How can one small protein satisfy a surface where greasy and charged side chains lie side by side? This site, on a nitroreductase/quinone reductase family protein from Mycobacterium sp., mixes phenylalanines and leucines with arginines, lysines and an aspartate. Covering the oily patches means stripping water from nearby polar groups, which then need new partners. Every structure and binding outcome here is computed, and none is measured.

The target sequence is: MDADPANVHPLVLFAVRRIINPVERAMLLSRLHRFAGSSTLMLLTYTGRKSGQRFTVPVGYRQDGNTLASFTPFAWSKNLHGDADVEVILRGEQRRGTATVVTDPELVAPALATYLEGNSGDARFFKVRLDGTQHPNLDDVAAVAPHTAMITIRLEQ

The starting binder, a 67-residue minibinder, is: MSEYEKIAEKMADILWAEADKEDDDYESEDDEDSELIFFLVSFFFRYGPNNPIALLFIEILKSILSS

Backbone model:
Amino acid sequence: MDADPANVHPLVLFAVRRIINPVERAMLLSRLHRFAGSSTLMLLTYTGRKSGQRFTVPVGYRQDGNTLASFTPFAWSKNLHGDADVEVILRGEQRRGTATVVTDPELVAPALATYLEGNSGDARFFKVRLDGTQHPNLDDVAAVAPHTAMITIRLEQ
Amino acid sequence: MSEYEKIAEKMADILWAEADKEDDDYESEDDEDSELIFFLVSFFFRYGPNNPIALLFIEILKSILSS
Repeated sequence: MDADPANVHPLVLFAVRRIINPVERAMLLSRLHRFAGSSTLMLLTYTGRKSGQRFTVPVGYRQDGNTLASFTPFAWSKNLHGDADVEVILRGEQRRGTATVVTDPELVAPALATYLEGNSGDARFFKVRLDGTQHPNLDDVAAVAPHTAMITIRLEQ
Repeated sequence: MSEYEKIAEKMADILWAEADKEDDDYESEDDEDSELIFFLVSFFFRYGPNNPIALLFIEILKSILSS
């Protein structure tokens, strides 16, 4: 299996894992936290529902009081359905919380628009244009919302 | 610099194609790498080719695409 590098898109990501040493990958993740300005990027650790294995992802966030919001199109968010215990590294501090997932586009769209006003560096990835005052184009937000999961995390005290 | 922008756009398209795949495999280590690559792409989109860290990141993405 290691000798068969298929050329499909998932196998590009397999190639990243084989090229980048696991220690170097962990060090890169740690450095990315510092470079991203910890006010907009956090590390999120969750438990896989099938395996019980822990996974850690770097995600952008917006904080409103005791609640964090993050947005992802990727399937790992399905591990957080039904209220999941998570840990975050938030501005250098480890916190625990409960995550849930919202997929209803009528709820995701306005929240994503608010998120992009504070995290405008992500707009181009989400294919959302910004106007000259850094406000997201709401038609673009509506178009991407059906493909985007909103993760909300209620932090423990 | 248009070459670097094309690399970043191509990586974004690959990540979106990955996101559209089957939902059954949501415990893959590929998802950890997808969020990392998303960050590298977004950093380049934000800061552009005149930022030396963004250039480092785009060279990493270029290497990934070439492998």

The binder has three helices. The first lays L15 and W16 against the target's aromatic patch of F74, F125 and F126. An acidic loop then reaches the target's K50 and S51, and the second helix runs across the site, pairing carboxylates with target R17 and R25. Each round mutates the parent sequence, meaning the best design so far.

In terms of binding the target, E27Y+L36H+I37Y+F38V presumably makes the binder inferior to the parent sequence. Binder E27 hydrogen-bonds to the target's R49–S51 backbone and the S51 side chain, whereas tyrosine loses these bonds and lies against target K50, K78 and N79. Binder V38 covers less of the aromatic patch than phenylalanine, and the pose shifts. New hydrogen bonds from binder H36 to target N21, E24 and T56 apparently do not compensate, though no mutation can be blamed alone.

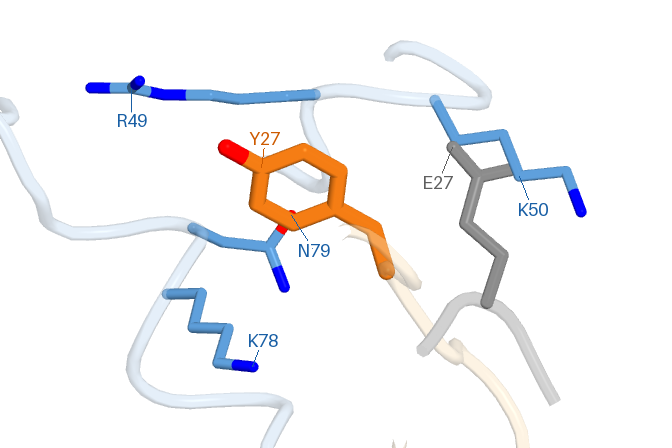
E27Y near target R49, K50, K78 and N79, with the old binder laid onto the new pose, the old side chain gray, the new one orange and target residues blue. Only one of the repeated predictions is pictured each time, with dashes for its possible hydrogen bonds; the description keeps to bonds found in a majority of the models.

Introduced into the binder, Y26D+E27D+E32M+S67A gives a predicted affinity that is compromised. Binder D26 finds a salt bridge to target R49 but gives up the tyrosine's contacts with K50 and N79. Binder D27 keeps only part of the loop's hydrogen bonding, and M32 loses the glutamate's bonds to target R25 and T56. The cost could be spread among these losses.

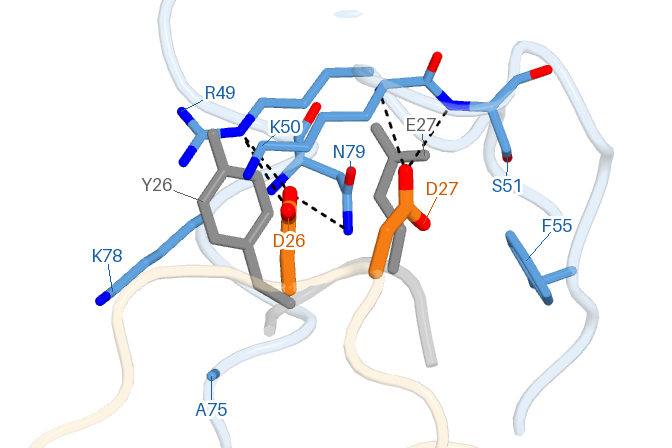
E27D and Y26D with target R49, K50, S51, F55, A75, K78 and N79.

The A12Y+K21S+S42M+I64F change seems to hurt predicted binding badly. No reliable pose emerges, so there are no new contacts to read. Larger side chains replace binder A12, against target F125, S42, near G121 and D122, and I64, against V16. Crowding is plausible but unproven.

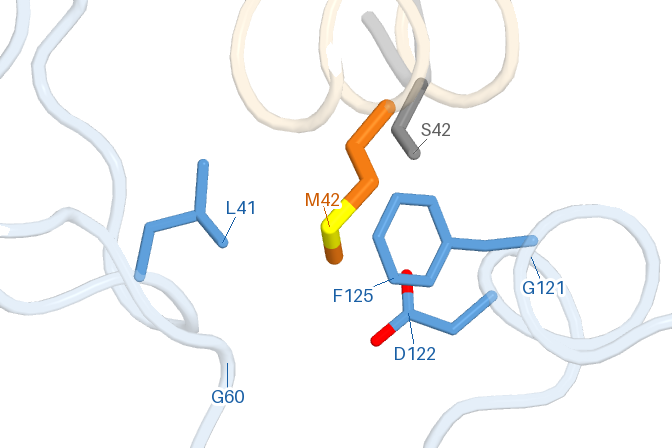
S42M with target L41, G60, G121, D122 and F125.

Benchmarked against the parent sequence, the F45A variant ranks far lower for predicted binding. Binder F45 rests on target R124, and with alanine the complex can no longer be placed with confidence. An aromatic face suits the flat end of an arginine, but so large an effect suggests that the ring may also support the binder's own fold.

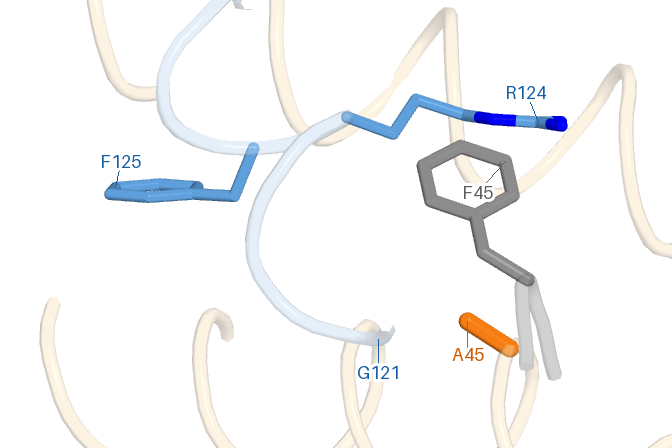
F45A with target G121, R124 and F125.

Predicted affinity following A12V turns out higher. Both alanine and valine touch target F125, and valine's extra methyl groups probably fill the space beside that ring more snugly. Binder W16 also gains target H147, although a few contacts elsewhere lapse. A12V enters the parent sequence.

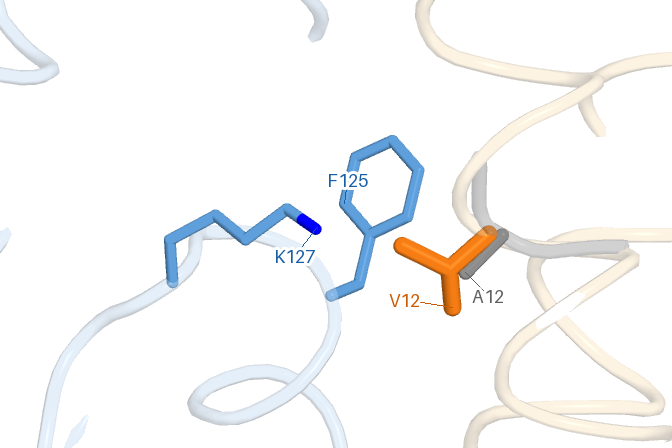
A12V with target F125 and K127.

For binding the target, S34L presumably leaves the binder inferior to the parent sequence. Leucine meets target F74 just as serine does, but binder F38 loses target D122 and F126, and binder D31 loses its hydrogen bond to W76. In this setting, the added bulk may unsettle its neighbours.

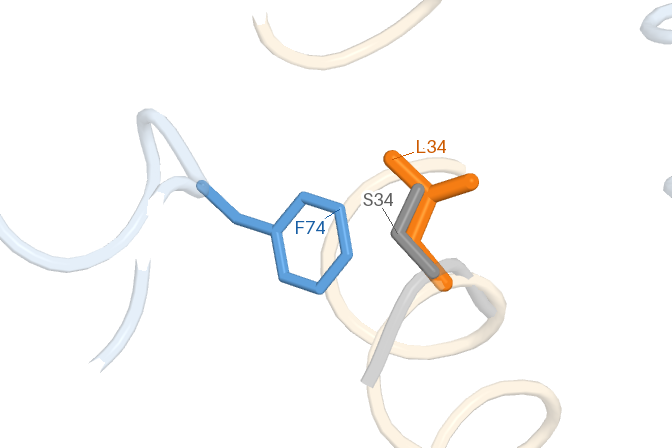
S34L beside target F74.

Placed in the binder, E27N gives a computed affinity that is severely compromised. Asparagine only grazes target K50, and the hydrogen bonds to R49–S51 vanish. The pose shifts, and binder Y26 loses its hold on target K50, A75 and N79. Backbone NH groups and a serine hydroxyl make a good nest for a carboxylate, and a shorter, neutral amide appears to be a poor substitute.

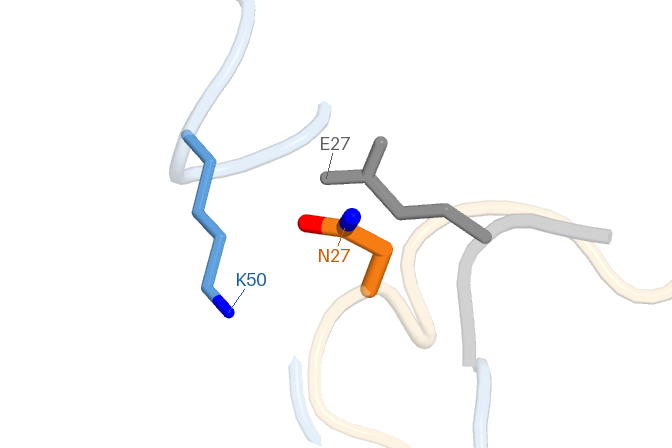
E27N near target K50, with the old binder laid onto the new pose.

The E27F+D30S+R46H+S67F change seems to hurt modelled binding. Binder F27 lies against target R49, K50, A75 and K78, but its ring cannot reproduce the glutamate's side-chain hydrogen bonds. Binder S30 gives up the salt bridge to target R17, and the pose moves. Removing either acid could contribute.

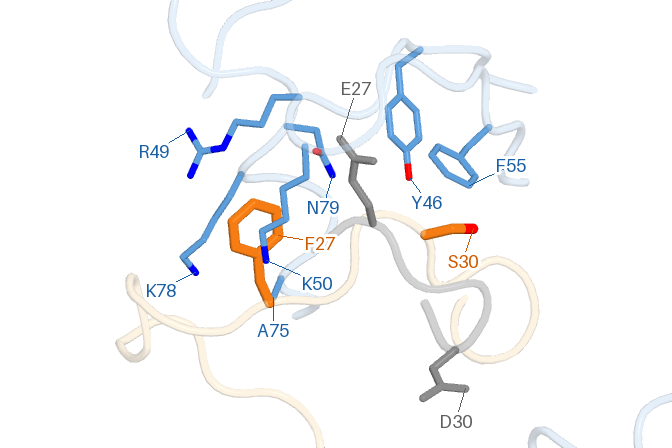
E27F and D30S with target Y46, R49, K50, F55, A75, K78 and N79, the old binder laid onto the new pose.

Set against the parent sequence, I14Y+A19G+I37M+I64W ranks lower for predicted binding. Binder I14 touches target V8, and I64 touches V16 and I19, but their aromatic replacements find no lasting partner in the shifted pose. Neither does binder M37, while G19 lacks the methyl group that sits on target P73 and F74. Together, the mutations seem to spoil a close fit of aliphatic side chains.

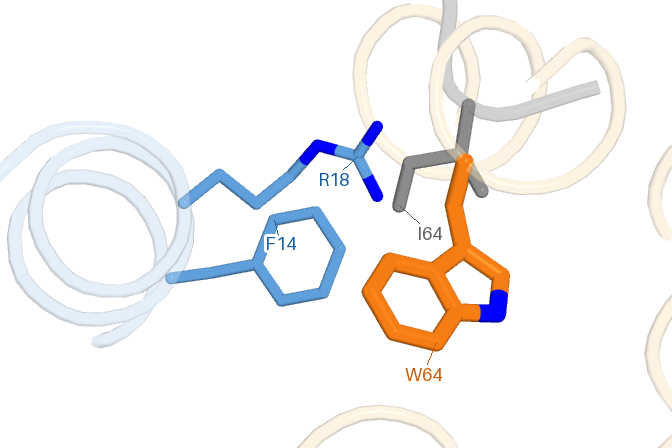
I64W with target F14 and R18, the old binder laid onto the new pose.

Expected affinity following E18R turns out lower. Binder E18 only brushes target V8 and L13, and arginine makes no stable contact. Yet the pose shifts, drawing binder F38 off target D122 and F126. The local contacts do not explain this, though reversing a charge can act at a distance.

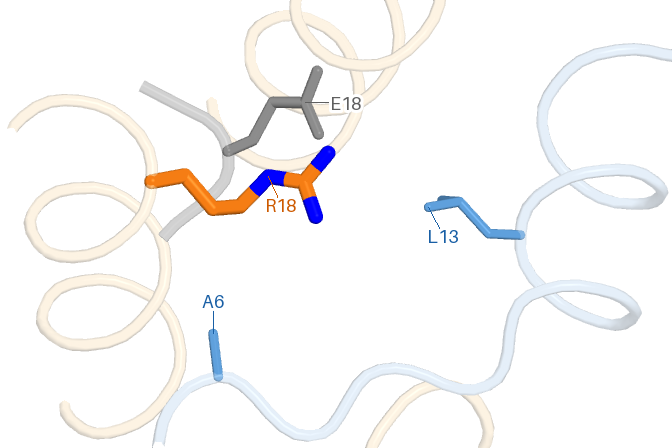
E18R with target A6 and L13.

In terms of binding the target, F38R presumably makes the binder superior to the parent sequence. Phenylalanine lies against target D122, F125 and F126 with no charge to offer the aspartate. Arginine keeps the contact with both rings, forms a salt bridge with D122 and hydrogen-bonds to the backbone of target F71. Its hydrocarbon stem and charged tip seem to match both characters of this pocket. F38R joins A12V in the parent sequence.

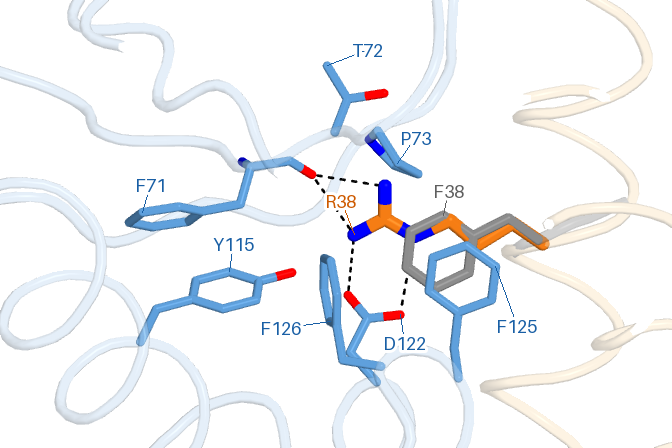
F38R with target F71, T72, P73, Y115, D122, F125 and F126.

Introduced together, K10R+E18Q+F45M+F57L give a predicted affinity that is heavily compromised. Binder M45 still touches target R124, L57 settles on target L28, and positions 10 and 18 have little contact before or after. These contacts do not account for the drop. Given F45A, the missing ring at binder position 45 is a suspect, but this round does not isolate it.

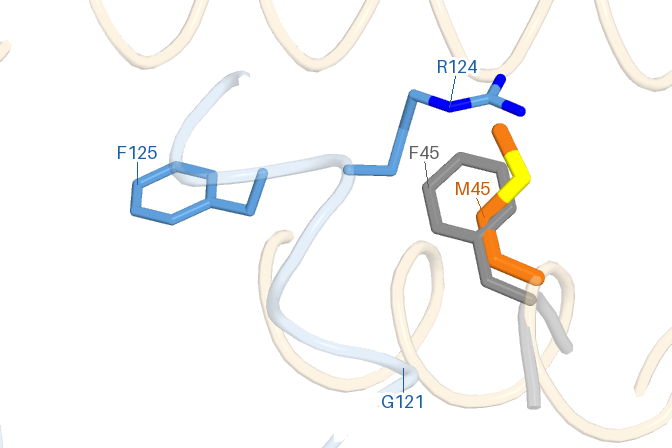
F45M with target G121, R124 and F125.

The V12F change seems to hurt predicted binding. Binder F12 keeps target F125 and also reaches R124, so more contact need not mean a better fit. With valine ahead of both alanine and phenylalanine, this position appears to prefer modest hydrophobic bulk.

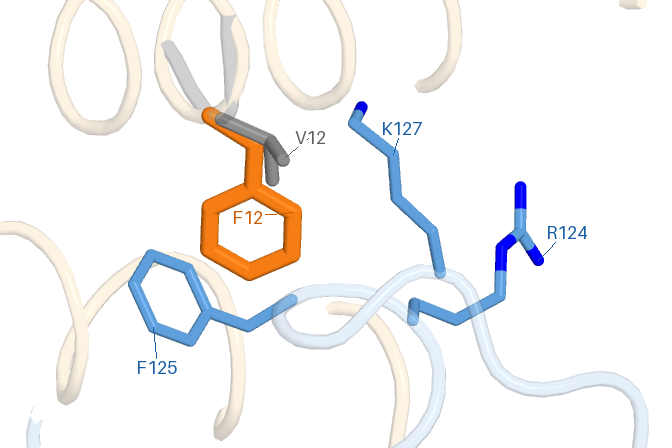
V12F with target R124, F125 and K127.

Compared with the parent sequence, the E32L variant ranks about equally for computed binding. Leucine keeps target V57 but gives up F55, the hydrogen bond to T56 and the salt bridge to R25. Binder E29 takes over the pairing with R25, which may explain the tolerance. The parent sequence keeps E32.

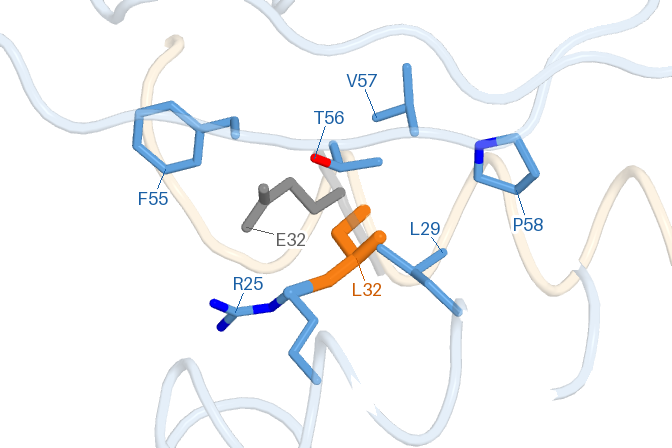
E32L with target R25, L29, F55, T56, V57 and P58.

Predicted affinity following A17M turns out essentially unchanged. Binder A17 skims target H9, and methionine extends toward P5 and A6 without settling on them. Such glancing contact probably buries too little surface to matter, and the mutation is not kept.

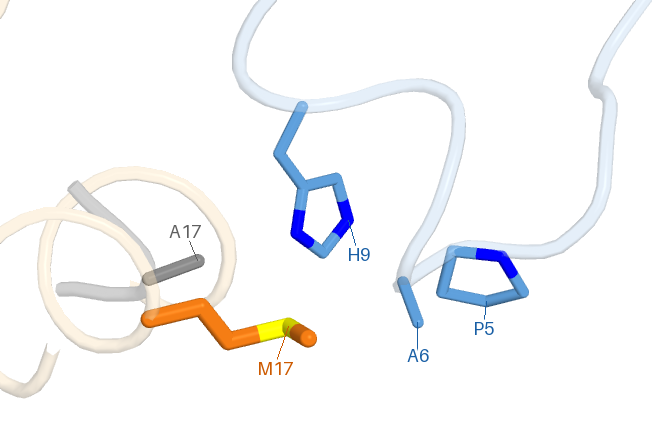
A17M with target P5, A6 and H9.

For binding the target, Y26P+E27D+S34L+R46A presumably puts the binder on par with the parent sequence. Binder D27 reproduces the glutamate's hydrogen bonds to target R49–S51. Binder P26 loses target K50 and A75 but keeps K78 and the backbone bond to N79, while position 46 has little contact to lose. Binder L34, unfavorable alone in an earlier parent, again touches target F74, so its cost may be offset or depend on context. None of these is carried forward.

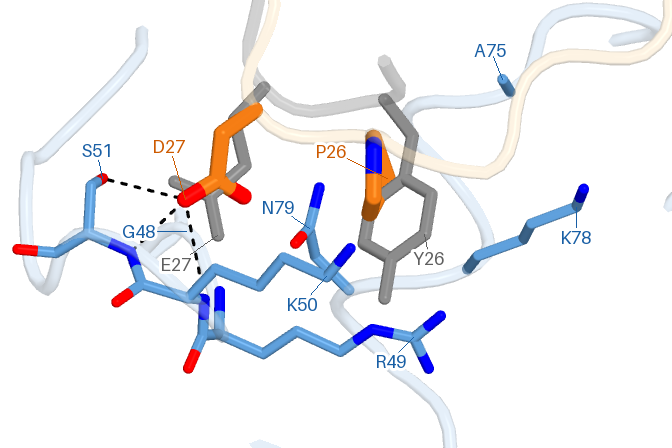
E27D and Y26P with target G48, R49, K50, S51, A75, K78 and N79.

Introduced into the binder, A17V+E27D+D31Q+S34A gives a predicted affinity that is improved. Binder V17 sits firmly on target P5, A6 and H9, where alanine only skims H9. Binder Q31 keeps the hydrogen bond to the target's W76 backbone and adds one to A75, plausibly through its longer reach and its ability to donate as well as accept. Binder D27 preserves the loop network, and A34 stays on target F74. The credit belongs to the set, which enters the parent sequence.

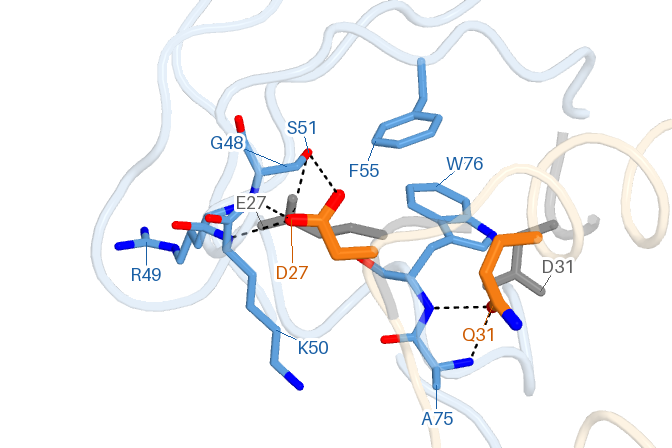
E27D and D31Q with target G48, R49, K50, S51, F55, A75 and W76.

The best design overall carries A12V+A17V+E27D+D31Q+S34A+F38R. It has a confidently modelled interface and is predicted to bind far better than the starting binder.

Its sequence is: MSEYEKIAEKMVDILWVEADKEDDDYDSEDQEDAELIRFLVSFFFRYGPNNPIALLFIEILKSILSS

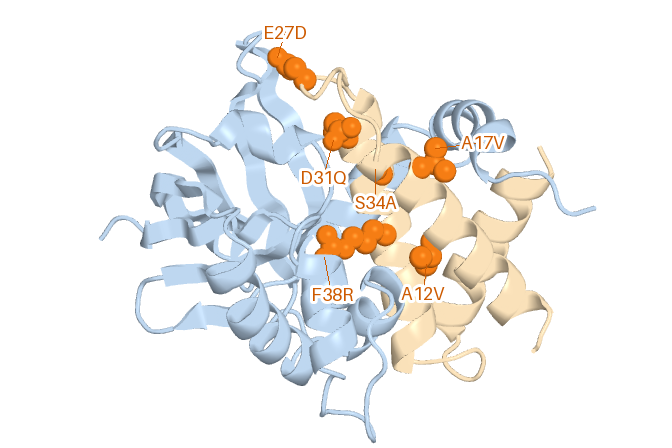
The whole final complex, with the target pale blue, the binder pale orange and side chains that differ from the start as orange spheres.

For this target, the predictions favor a carboxylate at binder position 27, either glutamate or aspartate, facing the target's R49–S51 loop. They favor arginine at 38, pairing with target D122 beside F125 and F126, along with phenylalanine at 45 against target R124 and valine at 12 against F125. Binder L15, W16 and E35 remain on the target's aromatic residues, and acids at 29, 30 and 33 meet its arginines, although none of these is tested alone. Valine at 17, glutamine at 31 and alanine at 34 are supported as part of a group, while position 32 tolerates leucine.

The predictions discourage neutral side chains at binder position 27, losing the ring at 45, aromatic bulk at 12, arginine at 18 and, less consistently, leucine at 34. The favored binder places compact hydrophobic side chains against the target's rings and gives the polar groups between them a matching partner.